# Substitutions in a minibinder against a peptidyl-prolyl cis-trans isomerase

The target was a peptidyl-prolyl cis-trans isomerase from the Terrabacteria group, possibly a single domain of the full protein. Its site combined hydrophobic side chains from strands and a helix with charged strand residues and largely polar loops.

Target sequence: MIILSIKNLGDITIELDYKNAPNTCANFVDLVNKGFYNGLTFHRIIKGFMIQGGDPEGTGVGGPDYGIKGEFRSNGVKNMLSHQRGVISMARAQDPDSAGSQFFICDKNDEFLDGNYAAFGRVVKGMDVVDQIASMPKGRNDKPLAPIIIEKAVAQNEPEPHPVVIR

Starting minibinder, 78 residues: RAITEAEIEDLKRQVVERMEAKGYTAKGEPGEPEASPDGSDLIYVFRFTHRDNPRNVQAFIARMHLEDGKAYVNIDPL

Modelled complex:
């Protein structure tokens, strides 16, 4: 389980899907264990679609200075996890292998993303926290007016991660 | 005020044109927007393929908003 503790809002508990996205899950656990997400924000929220975070710069273009292979069907990887409400998936640039640290959580069924984004887990507790984040006041660029902070991210009972990265 | 249908269609055209200039091709039409209660902010999700990876469909967020009485659109990838 991954637990994201959101400052003043509560916890989001995520179950990872190693069967569908083994390297994506390993990368996420590696970043969690290194404290990479601690103090980062949800910098883009779109109610009825998703909440997005995990950018160390808070701009939408930051990351860990590497990418990972996009674990989705249009990129040659069998991933059967559908982007239903509560599914966590990786944001990316045009390059299908450009995901690094930025992720999004679907607050509504977004199956049109299936086969083209690397869904890698699902929220099992704290969808009320996800929905609260999605409803927060925001500016014209979908950025929350006040920071929504991941105070702490922890991995519990996860195997030691050995992600393969692309530099 | 609400963004008018004429403004929406013009901005949708601008989204496609700006993306085509970057090597993208639109995949169908965007779905229904998420709209603010007064219709002054609209969010459309567009789908594009890039010529370098034509089987990979990418989602883009197009936010339409009013600034000083004029309608604008920002486009960002998911």
């Amino acid at each position: 389980m991954i637990i994201l503790s959101i400052k003043n809002l509560g916890d989001i508990t995520i179950e990872l899907d190693y069967k569908n996205a083994p390297n994506t899950c390993a990368n996420f656990v590696d970043l969690v264990n290194k404290g990479f997400y601690n103090g980062l924000t949800f910098h883009r929220i779109i109610k009825g679609f998703m909440i997005q975070g995990g950018d160390p710069e808070g701009t939408g273009v930051g990351g860990p200075d590497y990418g990972i292979k996009g674990e989705f069907r249009s990129n040659g990887v069998k991933n059967m996890l559908s982007h239903q409400r509560g599914v966590i998936s990786m944001a990316r640039a045009q390059d299908p292998d450009s995901a690094g640290s930025q992720f999004f959580i679907c607050d509504k069924n977004d199956e049109f993303l299936d086969g083209n984004y690397a869904a890698f887990g699902r929220v099992v507790k704290g969808m009320d926290v996800v929905d609260q984040i999605a409803s927060m006041p925001k500016g014209r660029n979908d950025k929350p007016l006040a920071p929504i902070i991941i105070e702490k991210a922890v991995a519990q009972n996860e195997p030691e991660p050995h992600p393969v990265v692309i530099r | 005020r609400a963004i008018t249908e004429a403004e929406i269609e013009d901005l949708k055209r601008q989204v496609v044109e700006r993306m085509e200039a970057k090597g993208y091709t639109a995949k169908g039409e965007p779905g229904e927007p998420e709209a603010s209660p007064d219709g002054s902010d609209l969010i459309y999700v567009f789908r594009f393929t890039h010529r370098d990876n034509p089987r990979n469909v990418q989602a883009f967020i197009a936010r339409m908003h009013l600034e000083d009485g004029k309608a604008y659109v920002n486009i960002d990838p998911l």

All structures and binding effects were computed, and none was measured. Each candidate was made from the working design, the best sequence up to that point, and compared with it.

## 1. R55P

R55P, in a binder loop, left predicted affinity about the same and was not kept. Arginine and proline both only grazed target Ser74 and Asn116. Binder Gln58 gained a hydrogen bond to the backbone of target Arg92, but trading a flexible, charged residue for a rigid one brought no net benefit.

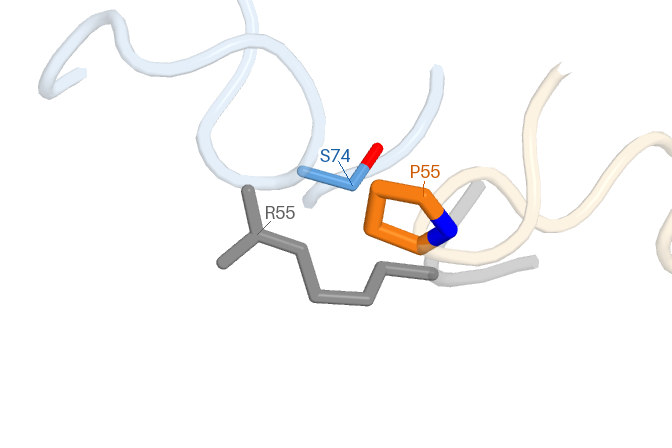
R55P near target Ser74, with the old side chain in gray, the new one in orange and target residues in blue. Here and below, any dashes link polar atoms that lie close in one sampled model; the text counts only contacts that most of the models share.

## 2. R51E

The loop substitution R51E ranked level with the working design, which stayed unchanged. Neither residue made a lasting contact with the target, which probably explains why reversing the charge mattered so little. Elsewhere, binder Ile61 gained packing against target Arg44.

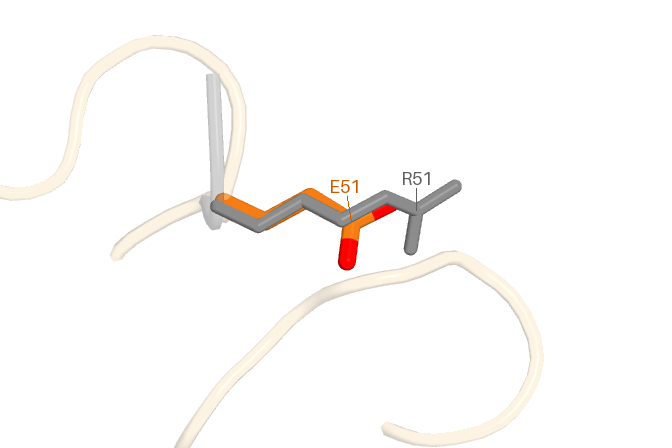
R51E, with no target residue close enough to be drawn.

## 3. N53T

N53T, in the same loop, scored above the working design and was carried forward. Asparagine had rested against target Pro96, and threonine kept that contact while adding a hydrogen bond to target Gln94. Its branched side chain offers both a hydroxyl and a methyl group, a plausible match for an amide beside a proline ring.

Neighboring contacts also shifted. Binder Asn56 gained packing against target Pro96, and binder Asn56 and Gln58 formed hydrogen bonds to the target backbone at Ser74 and Arg92, respectively. Hydrogen bonds from binder His50 to target Gln94 and from binder Asn56 to target Arg92 were lost.

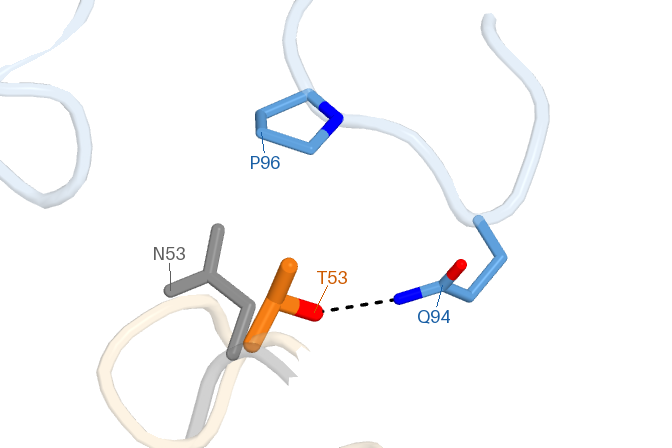
N53T with target Gln94 and Pro96.

## 4. Q58Y

Q58Y, in the binder's third strand, sharply decreased predicted affinity and was discarded. Glutamine had hydrogen-bonded to the backbone of target Arg92 and Ala93. Tyrosine bonded to the backbone of target Gln94 instead and lay against Arg92 and Gln94.

Binder Leu78 gained contact with target Phe49 but lost its backbone hydrogen bond with target Arg92, and binder Asn56 lost its bond to the backbone of target Ser74. The bulky ring seemed to disturb a polar network that the slimmer amide fitted.

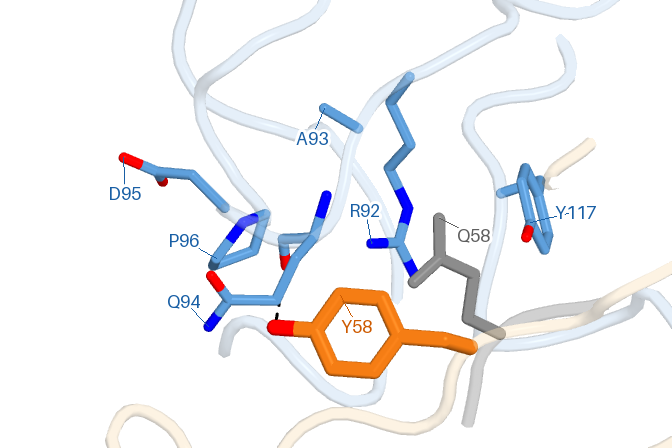
Q58Y with target Arg92, Ala93, Gln94, Asp95, Pro96 and Tyr117.

## 5. L78F

The calculation strongly disfavored L78F, at the binder's C-terminus, and leucine was retained. Leucine had sat among target Met50, Phe104, Leu113 and Tyr117, with its backbone hydrogen-bonded to that of target Arg92. Phenylalanine kept this packing and reached target Phe49, but its backbone bonded to target Arg44 instead.

Binder Tyr24 and Thr53 lost their contacts with the target loop bearing Gln94 and Pro96, although binder Asn56 and Gln58 made new ones there. The larger ring may have fitted the hydrophobic pocket only by shifting the binder.

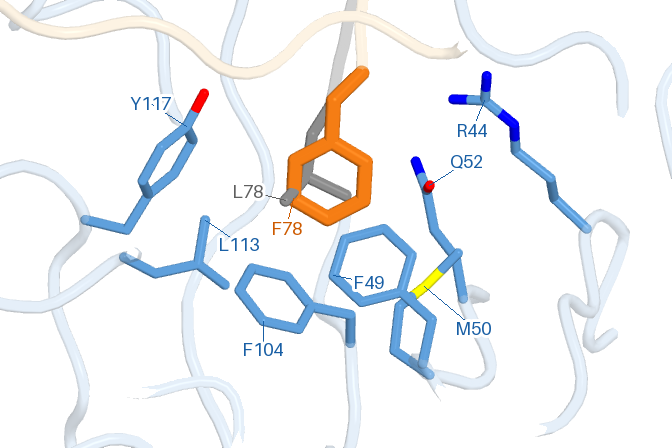
L78F with target Arg44, Phe49, Met50, Gln52, Phe104, Leu113 and Tyr117.

## 6. R63N

R63N, in the third strand, was predicted to strengthen binding greatly and entered the working design. Binder Arg63 had formed a salt bridge with target Asp142 in the starting model, but by this stage it lay against target Arg140, a like charge. Asparagine hydrogen-bonded to Asp142.

Binder Glu67 also gained a salt bridge with target Arg140, and binder Asn74 a hydrogen bond to target Asn141. The short, neutral amide probably relieved repulsion and crowding, letting the surrounding polar groups pair.

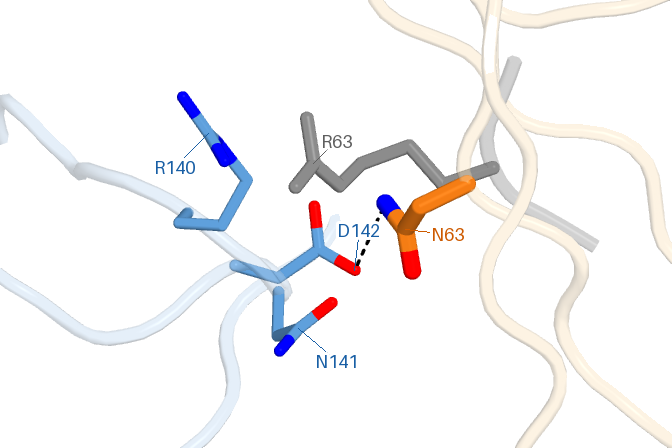
R63N with target Arg140, Asn141 and Asp142.

## 7. N56I

Predicted affinity increased with the loop substitution N56I, which was adopted. Asparagine had hydrogen-bonded to the side chain and backbone of target Ser74 and touched target Pro96. Isoleucine gave up those bonds and nestled against target Phe72, Ser74, Asn75 and Pro96. Covering the phenyl and proline rings was apparently worth more than hydrogen bonds for which water could compete.

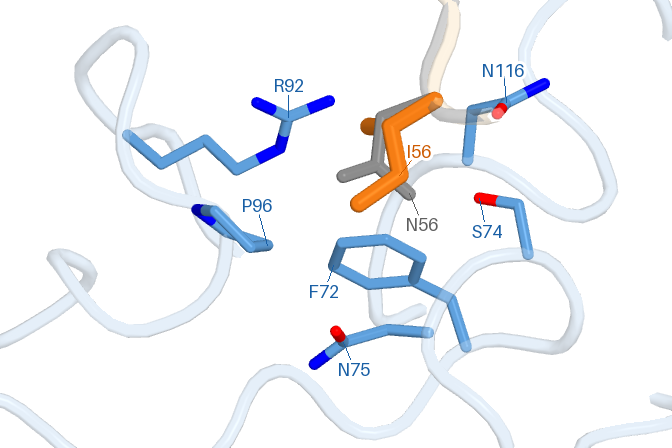
N56I with target Phe72, Ser74, Asn75, Arg92, Pro96 and Asn116.

## 8. V57I

V57I, at the next loop position, made no appreciable difference to the ranking and was set aside. Both residues leaned on target Asn116 and hydrogen-bonded through their backbone to target Arg92 and Asn116. The extra carbon found no new partner.

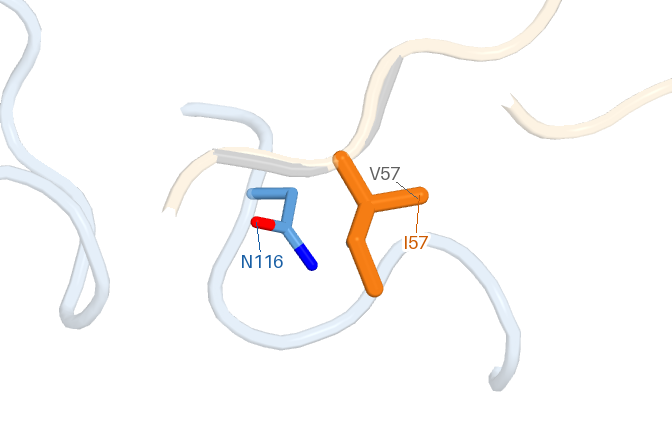
V57I with target Asn116.

## 9. H50K

The candidate carrying H50K, in the second strand, ranked worse and was dropped. Lysine packed against target Gln94, as histidine had. However, binder Tyr24 lost its contact with Gln94, and binder Thr53 lost both its hydrogen bond to that residue and its packing against target Pro96. A new contact between binder Glu34 and target Ile46 did not compensate. The flat histidine ring may have organized its neighbors in a way that flexible lysine could not.

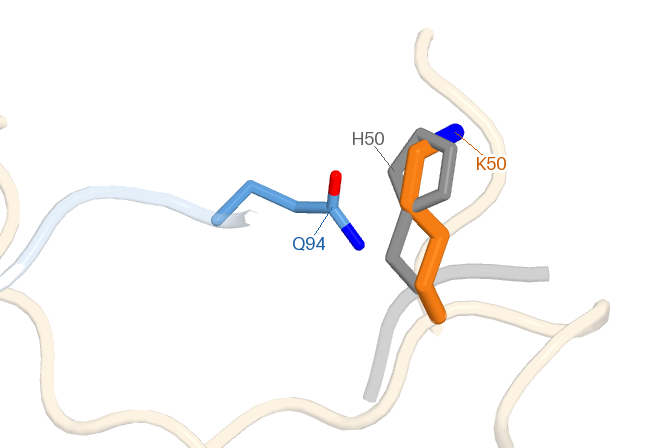
H50K with target Gln94.

## 10. R47L

R47L, also in the second strand, scored about the same as the working design, so arginine stayed. Either side chain lay against target Phe112. That contact seemed not to need a positive charge, since leucine's hydrocarbon surface served about equally well.

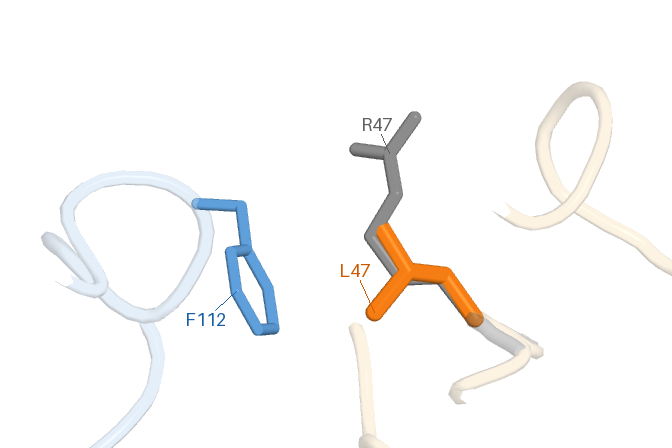
R47L with target Phe112.

## 11. H50L

H50L was predicted to weaken binding and was not retained. Leucine still touched target Gln94, but binder Tyr24 again lost contact with that residue, and binder Thr53 with both Gln94 and Pro96 of the target. A charged and a nonpolar replacement had now produced the same losses, suggesting that histidine's ring shape or hydrogen-bonding geometry supported this cluster.

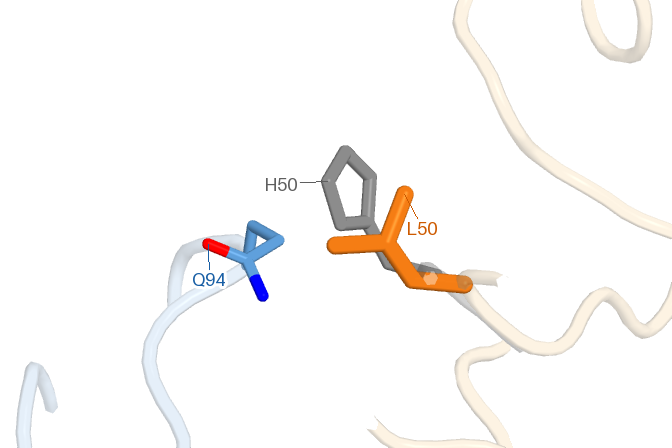
H50L with target Gln94.

## 12. V57E

The calculation was indifferent to V57E, and valine remained. Glutamate preserved the backbone hydrogen bonds to target Arg92 and Asn116, along with the packing against Asn116. Taken with V57I, this suggested that the loop position contributed mainly through its backbone and could accept quite different side chains.

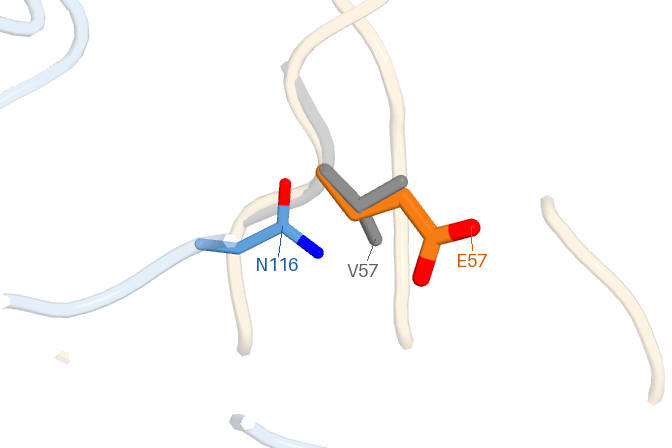
V57E with target Asn116.

## 13. E34D

With the loop substitution E34D, predicted affinity was essentially unchanged, and the working design stood. Glutamate had brushed target Lys47 and Gly48, while aspartate brushed target Ile46 and Lys47. Shortening so peripheral a side chain while keeping its charge presumably left little to gain or lose.

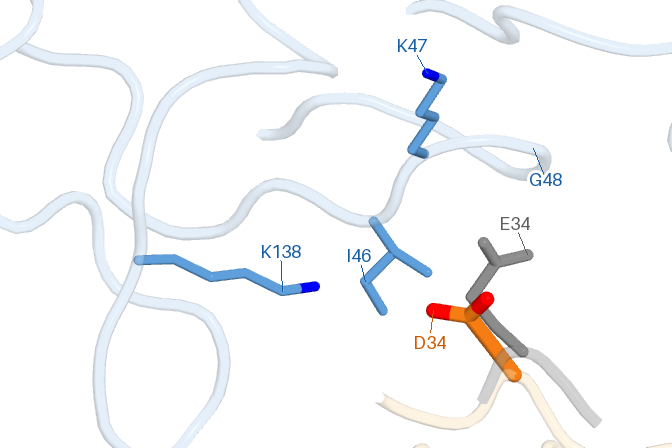
E34D with target Ile46, Lys47, Gly48 and Lys138.

## 14. I43K

I43K, in the second strand, scored below the working design and was rejected. Isoleucine had made a hydrophobic contact with target Ile46, which lysine exchanged for packing and a salt bridge with target Asp142. Binder Glu34 gained a hydrogen bond to the backbone of target Lys47 but also came near the like charge of Asp142. The new polar contacts probably did not repay the lost nonpolar packing.

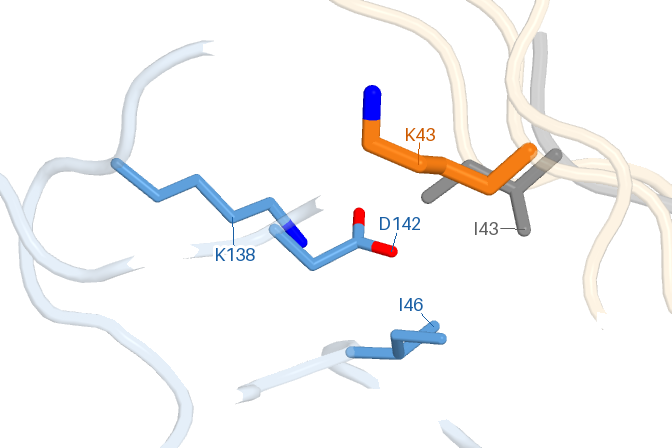
I43K with target Ile46, Lys138 and Asp142.

## 15. E67D

E67D, in the third strand, ranked about equal to the working design and was not taken forward. Despite the salt bridge seen after R63N, binder Glu67 was by now only marginally in contact with target Arg140, and the shorter aspartate had no stable target partner. That ion pair therefore appeared dispensable. Binder Gln58 also lost its packing against target Arg92, without evident cost.

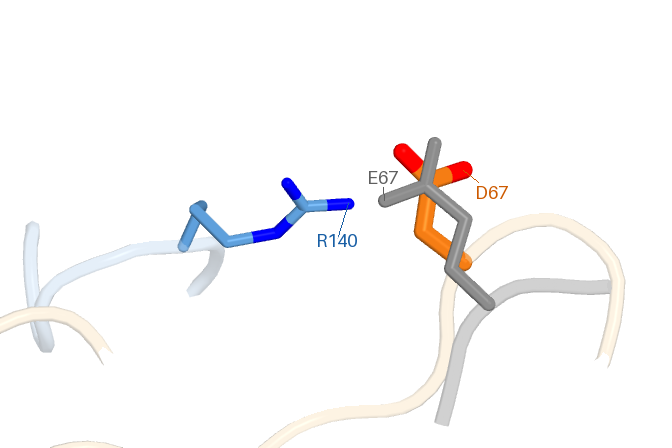
E67D with target Arg140.

## 16. A59K

A59K, in the third strand, ranked far worse, and alanine was kept. Alanine had sat against target Tyr117 and hydrogen-bonded to it through the binder backbone. The lysine candidate could not be placed reliably on the target, so its contacts offered no explanation. A reasonable inference is that this close approach left no room for a long, charged side chain.

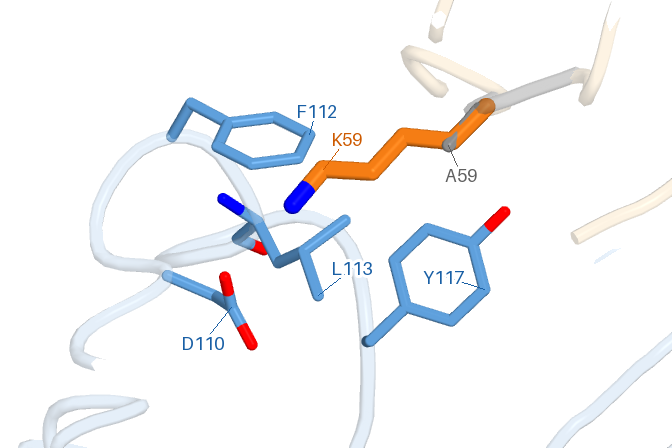
A59K laid onto the earlier design's pose, with target Asp110, Phe112, Leu113 and Tyr117.

## 17. I43V

I43V had little effect on predicted binding, and isoleucine remained. Unlike lysine, valine preserved the contact with target Ile46, so a smaller branched hydrophobic residue appeared sufficient. Binder Asn63 gained packing against target Asn141. Binder Glu34 again approached target Asp142, which suggested that this like-charge pairing alone did not explain the I43K result.

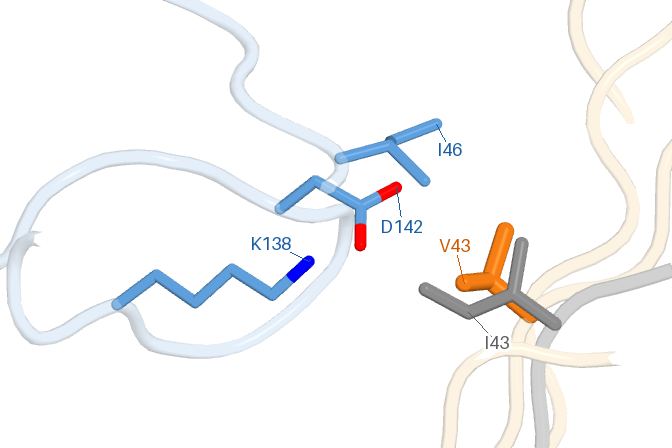
I43V with target Ile46, Lys138 and Asp142.

## The resulting design

The best design combined N53T/N56I/R63N. It ranked far better than the starting minibinder, and its interface was predicted with confidence.

Final sequence: RAITEAEIEDLKRQVVERMEAKGYTAKGEPGEPEASPDGSDLIYVFRFTHRDTPRIVQAFIANMHLEDGKAYVNIDPL

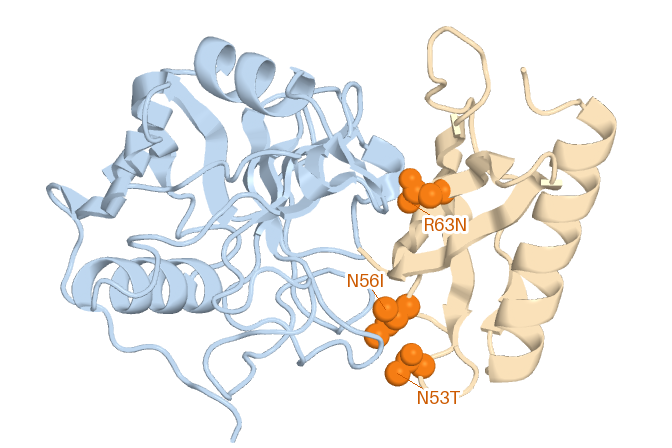
The whole final complex, with the target in pale blue, the binder in pale orange and the side chains that differ from the start as orange spheres.

## What the predictions favored for this target

On the target's hydrophobic surface, the predictions favored nonpolar side chains of fitting size. Binder Leu78 occupied the pocket formed by target Met50, Phe104, Leu113 and Tyr117, and the small binder Ala59 lay against Tyr117. Isoleucine or valine at binder position 43 covered target Ile46, while isoleucine was preferred to asparagine at position 56, beside target Phe72 and Pro96. Binder Val45 and Ile61 added packing around target Phe49 but were never varied.

Along the target loop from Arg92 to Pro96, the favored polar residues were binder Gln58, bonded to the target backbone, and Thr53, bonded to target Gln94 with binder His50 and Tyr24 alongside. Opposite target Arg140 to Asp142, a short, neutral amide at binder position 63 was strongly preferred to arginine. Binder positions 34, 47, 51, 55, 57 and 67 tolerated the substitutions tried without benefiting from them.

The calculations argued most strongly against tyrosine at binder position 58, phenylalanine at 78 and lysine at 59, all of which added bulk where hydrogen bonds involving the backbone joined the two chains. They also disfavored lysine at binder position 43 and the replacement of His50 by lysine or leucine.